# Side-chain replacements in a nanobody against RcsF

Target, the RcsF protein of Celerinatantimonas: MKKTLLVRSVLLTATFLLSACSSQDYQVKSNLDPHNIKEYFKTSGVQVMSPHELLTHNYKVIGTIEGDSCQEKSNQPPADIVHARVDILNKAANRHADAVVFAHCISFPADNVCLSSVSCFAKAVKLLDK

Starting nanobody: QVQLVESGGGLVRTGGSLRLSCAASGSTLSYSNVKWYRQAPGLQREWIATIDSSGSTQYASSVEGRFTGSRENEETVYLYLNNLEPEDTAVYYCEVSNERTLKIYWGQGTQVTVSS

Predicted complex (target, then binder):
């Protein structure tokens, strides 16, 4: 009778532990959390304008911003304009710009740091007529 | 809100094939670059393929010749995985970056398991 009770307790405990181990296999890979939401929210305060759009406003130029994309390793994607321009928007937000006007982008050959790289430039402005 | 759903993962034998899909809900992929990454247990996430907004493709050397990306339509991109090996076992993710809005999204991933 004592042996039968111990076996039942051990079986129930083992089943519970197996379920717990399966749950631990879903350990969150933090890079999948909504990092995109933070980037979106951070850049949502800066408007992208064309040069013609900007001419319809009163504005003050606060500077030129360079944004960069660098492929450091072969298991990373090649550098691209979208990521370089997102870098501009983040930098523009940190400088409290109201808008940016994108200018040219330049691709660079490989060097000791980047297997591929792209730099983009933008004019950052404050709007005076808002 | 844009939601990305990867699908098409599963269990397959060595030498088998799978077709993964990356589908946007509530938006279009027309001005978007789609990148595929994978992450094996205990390893860093690695880039494996890009299908840009024009439909042009680039591949990491580890998968070139075996994997093929294509756009199905304005809402779906496929990644065809051929000649799968156990080393291809990983969670596969798509990333979508929109050229117009500059928004970047990630999916939740789809598991691919290749048995010997």
């Amino acid at each position: 009778m004592k042996k039968t009770l111990l076996v039942r307790s051990v079986l129930l405990t083992a089943t519970f532990l197996l379920s717990a181990c399966s749950s631990q296999d879903y350990q969150v890979k933090s890079n999948l959390d909504p990092h995109n939401i933070k980037e979106y929210f951070k850049t949502s305060g800066v408007q992208v304008m064309s040069p013609h759009e900007l001419l319809t406003h009163n504005y003050k130029v606060i500077g030129t911003i360079e944004g960069d994309s660098c492929q450091e390793k072969s298991n990373q994607p090649p550098a691209d304009i979208v990521h370089a321009r997102v870098d501009i928007l983040n930098k523009a937000a940190n400088r409290h710009a109201d808008a940016v006007v994108f200018a040219h982008c330049i691709s660079f050959p490989a060097d000791n740091v980047c297997l591929s790289s792209v730099s983009c430039f933008a004019k950052a402005v404050k709007l005076l007529d808002k | 809100q844009v939601q990305l759903v990867e699908s098409g993962g599963g269990l397959v034998r060595t030498g088998g094939s799978l077709r993964l899909s990356c589908a946007a809900s509530g938006s279009t992929l027309s001005y978007s670059n789609v990148k595929w990454y994978r992450q094996a247990p205990g390893l860093q996430r690695e880039w494996i393929a890009t299908i840009d907004s024009s439909g042009s493709t680039q591949y990491a050397s580890s998968v070139e010749g075996r994997f093929t990306g294509s756009r199905e339509n304005e809402e779906t991109v496929y990644l065809y995985l051929n000649n799968l090996e156990p080393e291809d076992t990983a969670v596969y993710y798509c990333e979508v970056s929109n050229e117009r809005t500059l928004k970047i999204y990630w999916g939740q991933g789809t598991q691919v398991t290749v048995s010997s």

The starting site centres on a target loop, Asn75 to Asp80, and the helix that follows. Nanobody Tyr37, Trp47 and Gln58 lie against the loop, while Lys35 forms a salt bridge with target Asp80. CDR3 covers the helix around target Val82, and framework Tyr93 meets target Leu32.

All structures and binding outcomes here are computed, not measured. Numbering is sequential along each chain and follows no antibody scheme. Each mutant is made from the best design so far, the incumbent, and compared with it.

## Y105H

Per the model, binding after Y105H moves neither up nor down to any clear degree. Tyr105, in CDR3, has no steady partner, and histidine only grazes target Tyr40 in a shifted pose. Neither ring seems to offer much, and the starting design remains the incumbent.

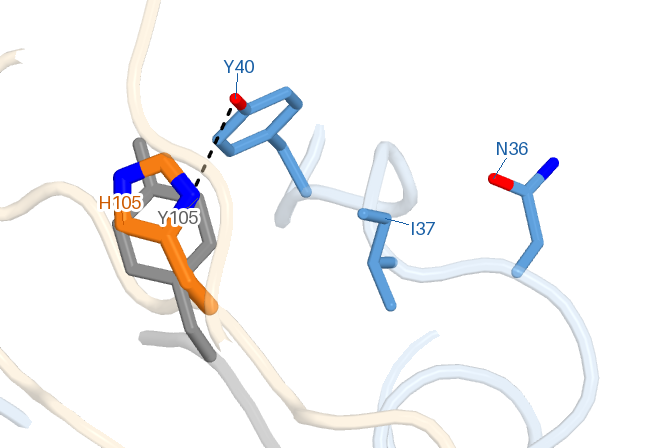
Y105H near target Asn36, Ile37 and Tyr40, with the old side chain gray, the new one orange and target residues blue. Each close-up shows one of several predicted models, with close polar atoms joined by dashes; the text counts only contacts that most of the models share.

## E99R

The E99R mutant's predicted affinity falls sharply. Glu99, in CDR3, rests against target Val82, whereas the arginine mutant has no reliable pose. A longer, positive side chain may be unwelcome beside a helix that carries target Arg85.

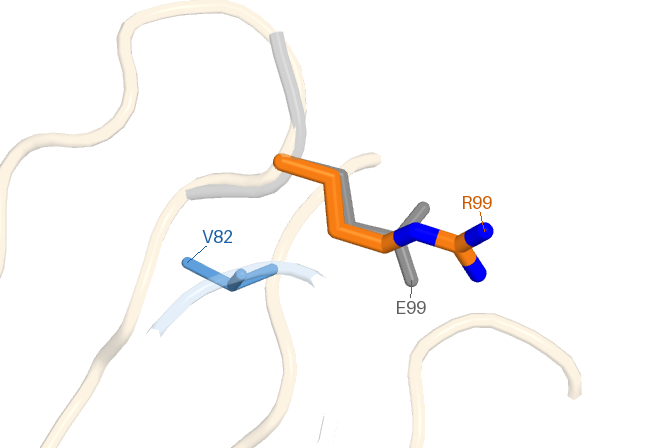
E99R, laid onto the incumbent's pose, with target Val82.

## L102S

Relative to the incumbent, L102S weakens the modelled association. Leu102, in CDR3, nestles among target Val82, Arg85, Leu89 and Phe102, a largely hydrophobic patch. Serine is probably too small and polar to cover it, and the mutant cannot be placed with confidence.

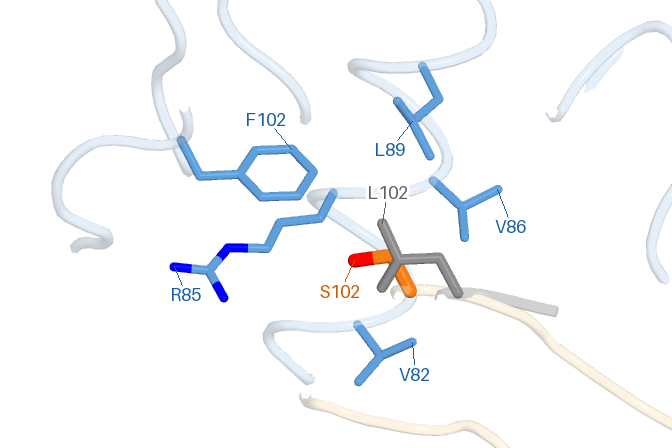
L102S with target Val82, Arg85, Val86, Leu89 and Phe102.

## L102K

The takeaway for L102K is that predicted binding deteriorates badly. Leucine's fit against the same patch gives way to an uncertain pose. Lysine has the length that serine lacks, but burying its charge among nonpolar groups would likely cost more than leaving a gap.

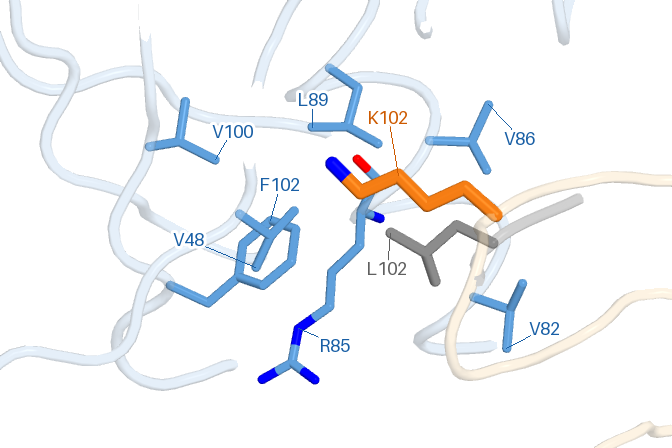
L102K, laid onto the incumbent's pose, with target Val48, Val82, Arg85, Val86, Leu89, Val100 and Phe102.

## N98S

Engineered into the incumbent, N98S roughly preserves computed binding. The pose shifts, but serine, like asparagine, only brushes target Val82. This CDR3 position appears indifferent between two small polar residues, and the replacement is not kept.

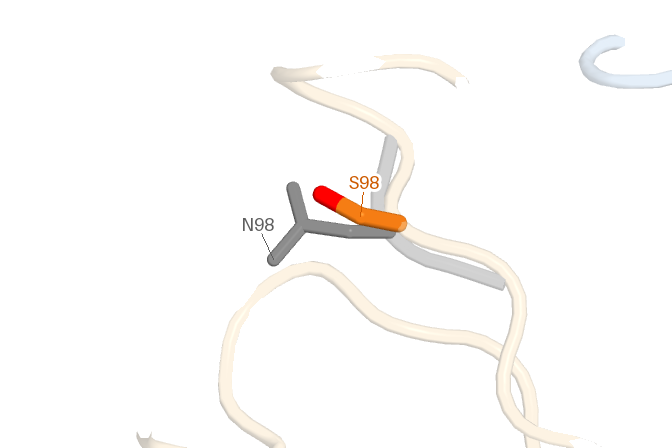
N98S, with the old nanobody laid onto the new pose and no target residue near enough to draw.

## E95L

Modelled binding moves steeply downward after E95L. Glu95, at the base of CDR3, makes only glancing contact with target His83, yet leucine leaves no dependable pose. So light a contact does not explain the loss; the glutamate may help organize the nanobody's own binding face.

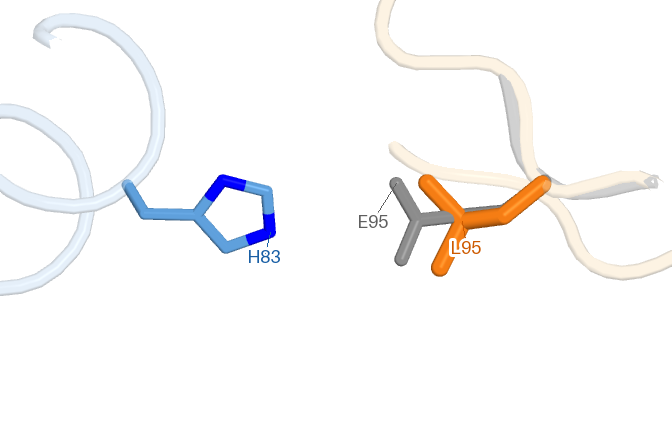
E95L, laid onto the incumbent's pose, with target His83.

## Q58W

The Q58W mutant's predicted affinity increases. Gln58, in CDR2, lies against target Pro78, and tryptophan keeps that partner as the pose shifts. Aromatic faces pair well with proline rings, so the gain plausibly comes from a better version of the same contact. This mutant becomes the incumbent.

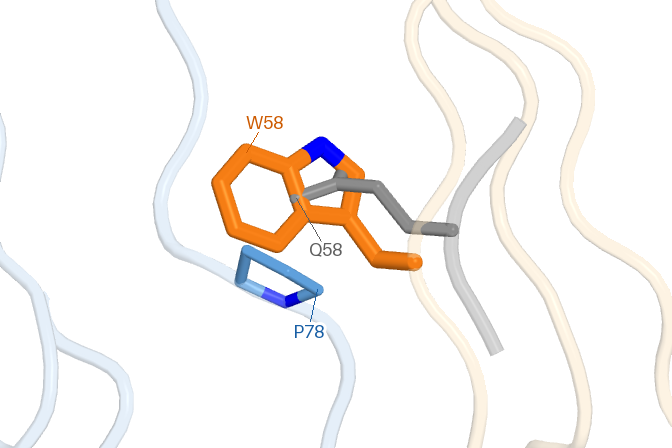
Q58W with target Pro78.

## T101M

Against the new incumbent, T101M weakens the computed association. Thr101, in CDR3, has no lasting contact with the target, and methionine leaves the pose in doubt. With no contact to lose, the cause may lie in the shape of the loop beside nanobody Leu102.

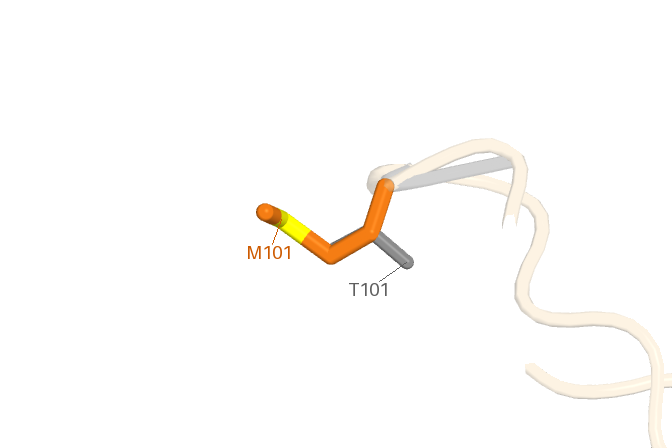
T101M, laid onto the incumbent's pose, with no target residue near enough to draw.

## T101I

With T101I, predicted binding deteriorates. Isoleucine keeps threonine's branched shape but lacks its hydroxyl, and no reliable pose emerges. Branching alone is apparently insufficient, so threonine's polarity or modest size may matter even without a target partner.

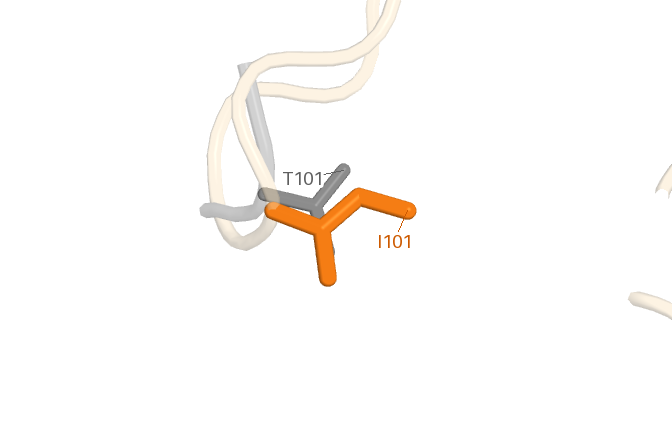
T101I, overlaid on the incumbent's pose, with no target residue in drawing range.

## T50L

Introduced into the incumbent, T50L loosens modelled binding. Thr50, in CDR2, skims target Pro77 and Pro78, while leucine presses against Pro78 in a shifted pose. The fuller contact brings no benefit, perhaps because the added bulk disturbs how nanobody Trp47 and Trp58 meet the same proline.

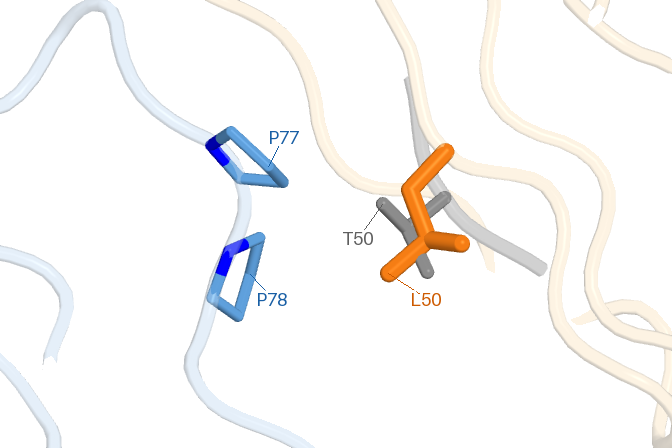
T50L with target Pro77 and Pro78.

## T101F

Per the model, binding drops far below the incumbent's after T101F. Threonine has no steady target partner, and the phenylalanine mutant cannot be positioned reliably. The ring fares worse than methionine or isoleucine, which suggests that the loop tolerates hydrophobic bulk poorly here.

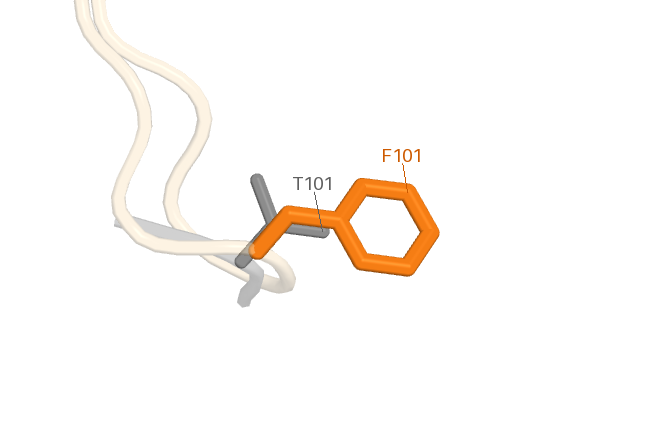
T101F, laid onto the incumbent's pose, with no target residue close enough to show.

## Y105W

The Y105W mutant's predicted affinity is about maintained. In the incumbent, which carries Q58W, Tyr105 leans on target Lys38. Tryptophan shifts the pose and finds no steady partner, so that contact seems dispensable. The replacement is not carried forward.

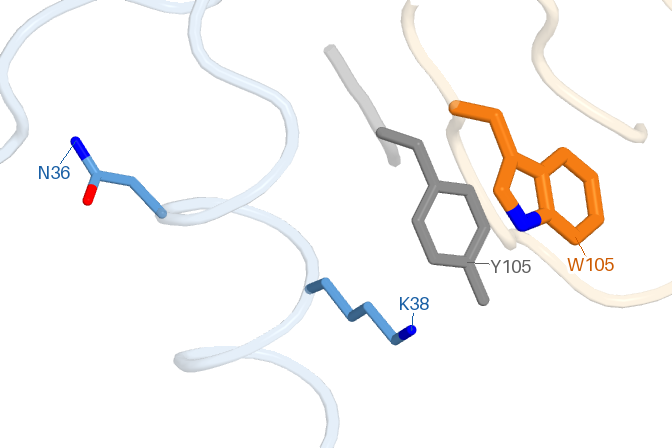
Y105W with target Asn36 and Lys38.

## K103W

Relative to the incumbent, K103W greatly strengthens the modelled association. Lys103, in CDR3, lies against target Phe41, whereas tryptophan settles on the target loop residues His35 and Asn36. Its broad ring may suit their flat imidazole and amide groups, and it also removes a positive charge near target Lys38.

The pose shifts as well. Nanobody Thr50 now rests on target Pro78, and Glu99 gains contact with target Ile81 and a backbone hydrogen bond to target Arg85. Nanobody Ile104 leaves target Val82. The benefit may therefore come partly from reseating the whole interface. The incumbent now carries Q58W and K103W.

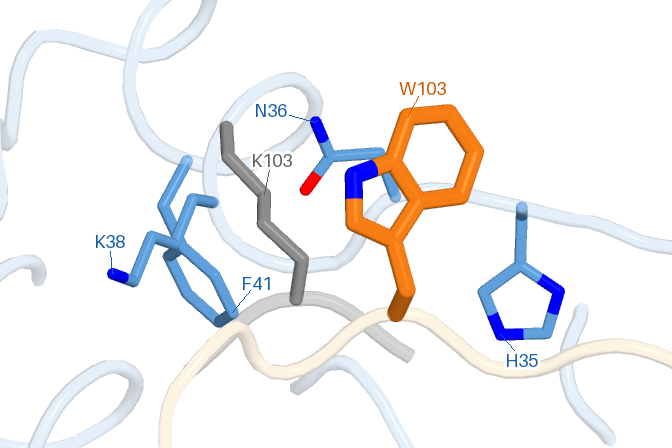
K103W with target His35, Asn36, Lys38 and Phe41.

## Y105T

The takeaway for Y105T is that predicted binding improves greatly. Neither tyrosine in this incumbent nor threonine holds a steady target contact, but the adjacent framework Trp106 gains one with target Ser30. The effect looks indirect. Unlike the histidine and tryptophan tried on earlier incumbents, threonine is small and favors an extended backbone, which may let its neighbours approach the target. Y105T joins the incumbent.

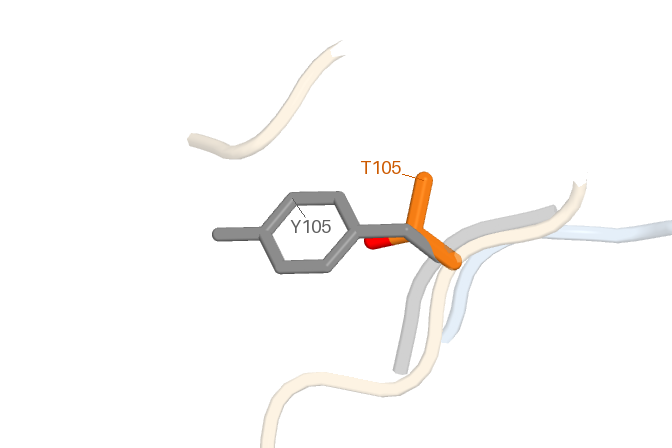
Y105T, with no target residue near enough to draw.

## L102F

Built into the incumbent, L102F severely loosens computed binding. Leu102 by now sits among target Ile37, Lys38, Val82, Arg85 and Phe102, and shares a backbone hydrogen bond with that isoleucine. Phenylalanine yields no trustworthy pose, probably because its rigid ring fits the space poorly. Taken with serine and lysine, it suggests that both shape and hydrophobicity count.

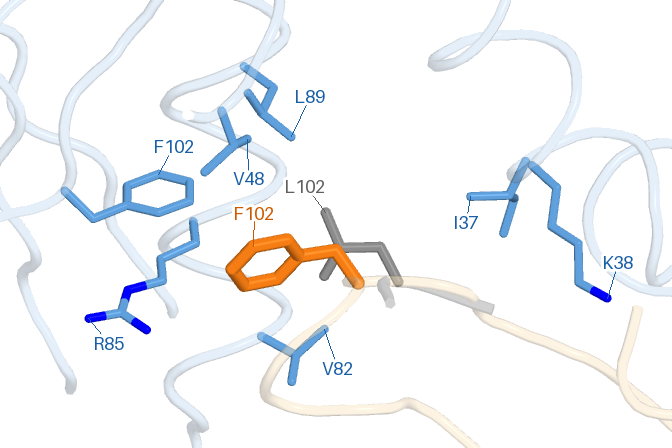
L102F with target Ile37, Lys38, Val48, Val82, Arg85, Leu89 and Phe102.

## T101G

Modelled binding moves sharply downward after T101G. Thr101 only grazes target Lys38, yet glycine leaves the pose unresolved, possibly by making the loop too flexible. Since larger and smaller replacements both lose, threonine's role is more likely structural than a matter of contact.

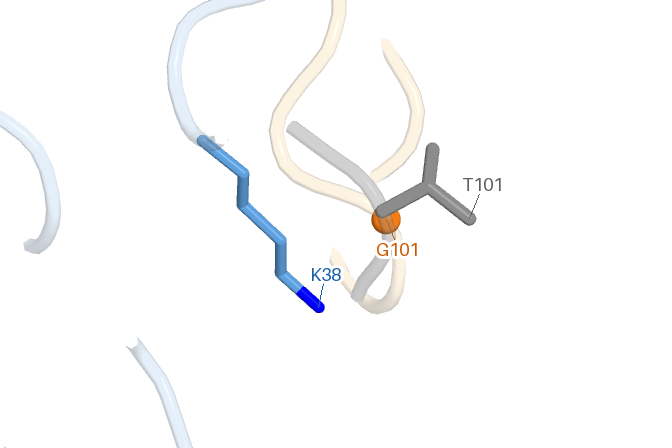
T101G, laid onto the incumbent's pose, with target Lys38.

## R100P

The R100P mutant's predicted affinity decreases greatly. Arg100, in CDR3, makes a backbone hydrogen bond to target Lys38, and proline retains it, so the contacts do not account for the result. Proline's constrained backbone may strain the loop, or the arginine side chain may be missed.

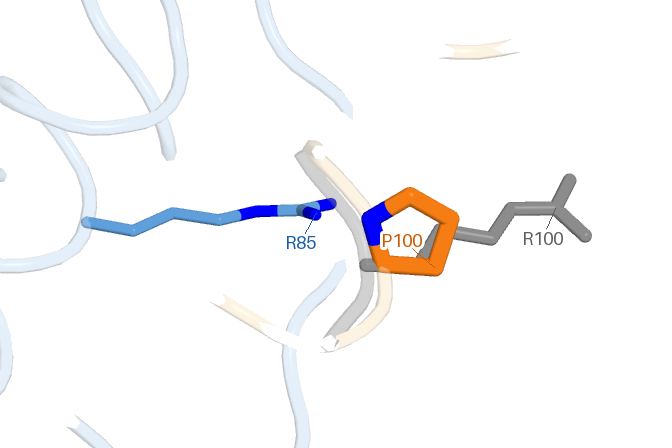
R100P with target Arg85.

## Q58W, K103W and Y105T together

The best design overall carries these three replacements. It has a confidently modelled interface and is predicted to bind far better than the starting nanobody.

Final nanobody: QVQLVESGGGLVRTGGSLRLSCAASGSTLSYSNVKWYRQAPGLQREWIATIDSSGSTWYASSVEGRFTGSRENEETVYLYLNNLEPEDTAVYYCEVSNERTLWITWGQGTQVTVSS

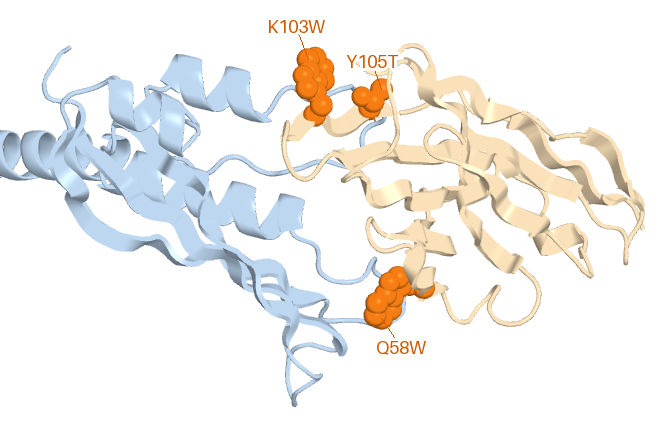
The final complex, with the target pale blue, the nanobody pale orange and the Q58W, K103W and Y105T side chains as orange spheres.

The predictions favor aromatic cover for the target's Pro77 and Pro78 loop, supplied by nanobody Trp47 and Trp58, with a small Thr50 alongside. Nanobody Lys35 pairs with target Asp80, while framework Tyr37, Arg45, Tyr93 and Trp106 gather around target Ser30 and Leu32. Of these nanobody positions, only 50 and 58 are tested by replacement; the others are judged from contacts alone.

In CDR3, the predictions favor leucine at 102 between target Ile37 and the helix bearing Val82, glutamate at 99 against that helix, and tryptophan at 103 over target His35 and Asn36. A compact threonine is preferred to tyrosine at 105. Backbone hydrogen bonds from nanobody Arg100, Leu102 and Ile104 to target Lys38, Ile37 and His35, respectively, suggest that loop shape matters alongside side-chain chemistry.

The predictions argue against serine, lysine or phenylalanine at nanobody position 102, arginine at 99, proline at 100 and leucine at 50. They also favor keeping Glu95 and Thr101: these residues hardly meet the target, yet every replacement tried at either lowers computed binding.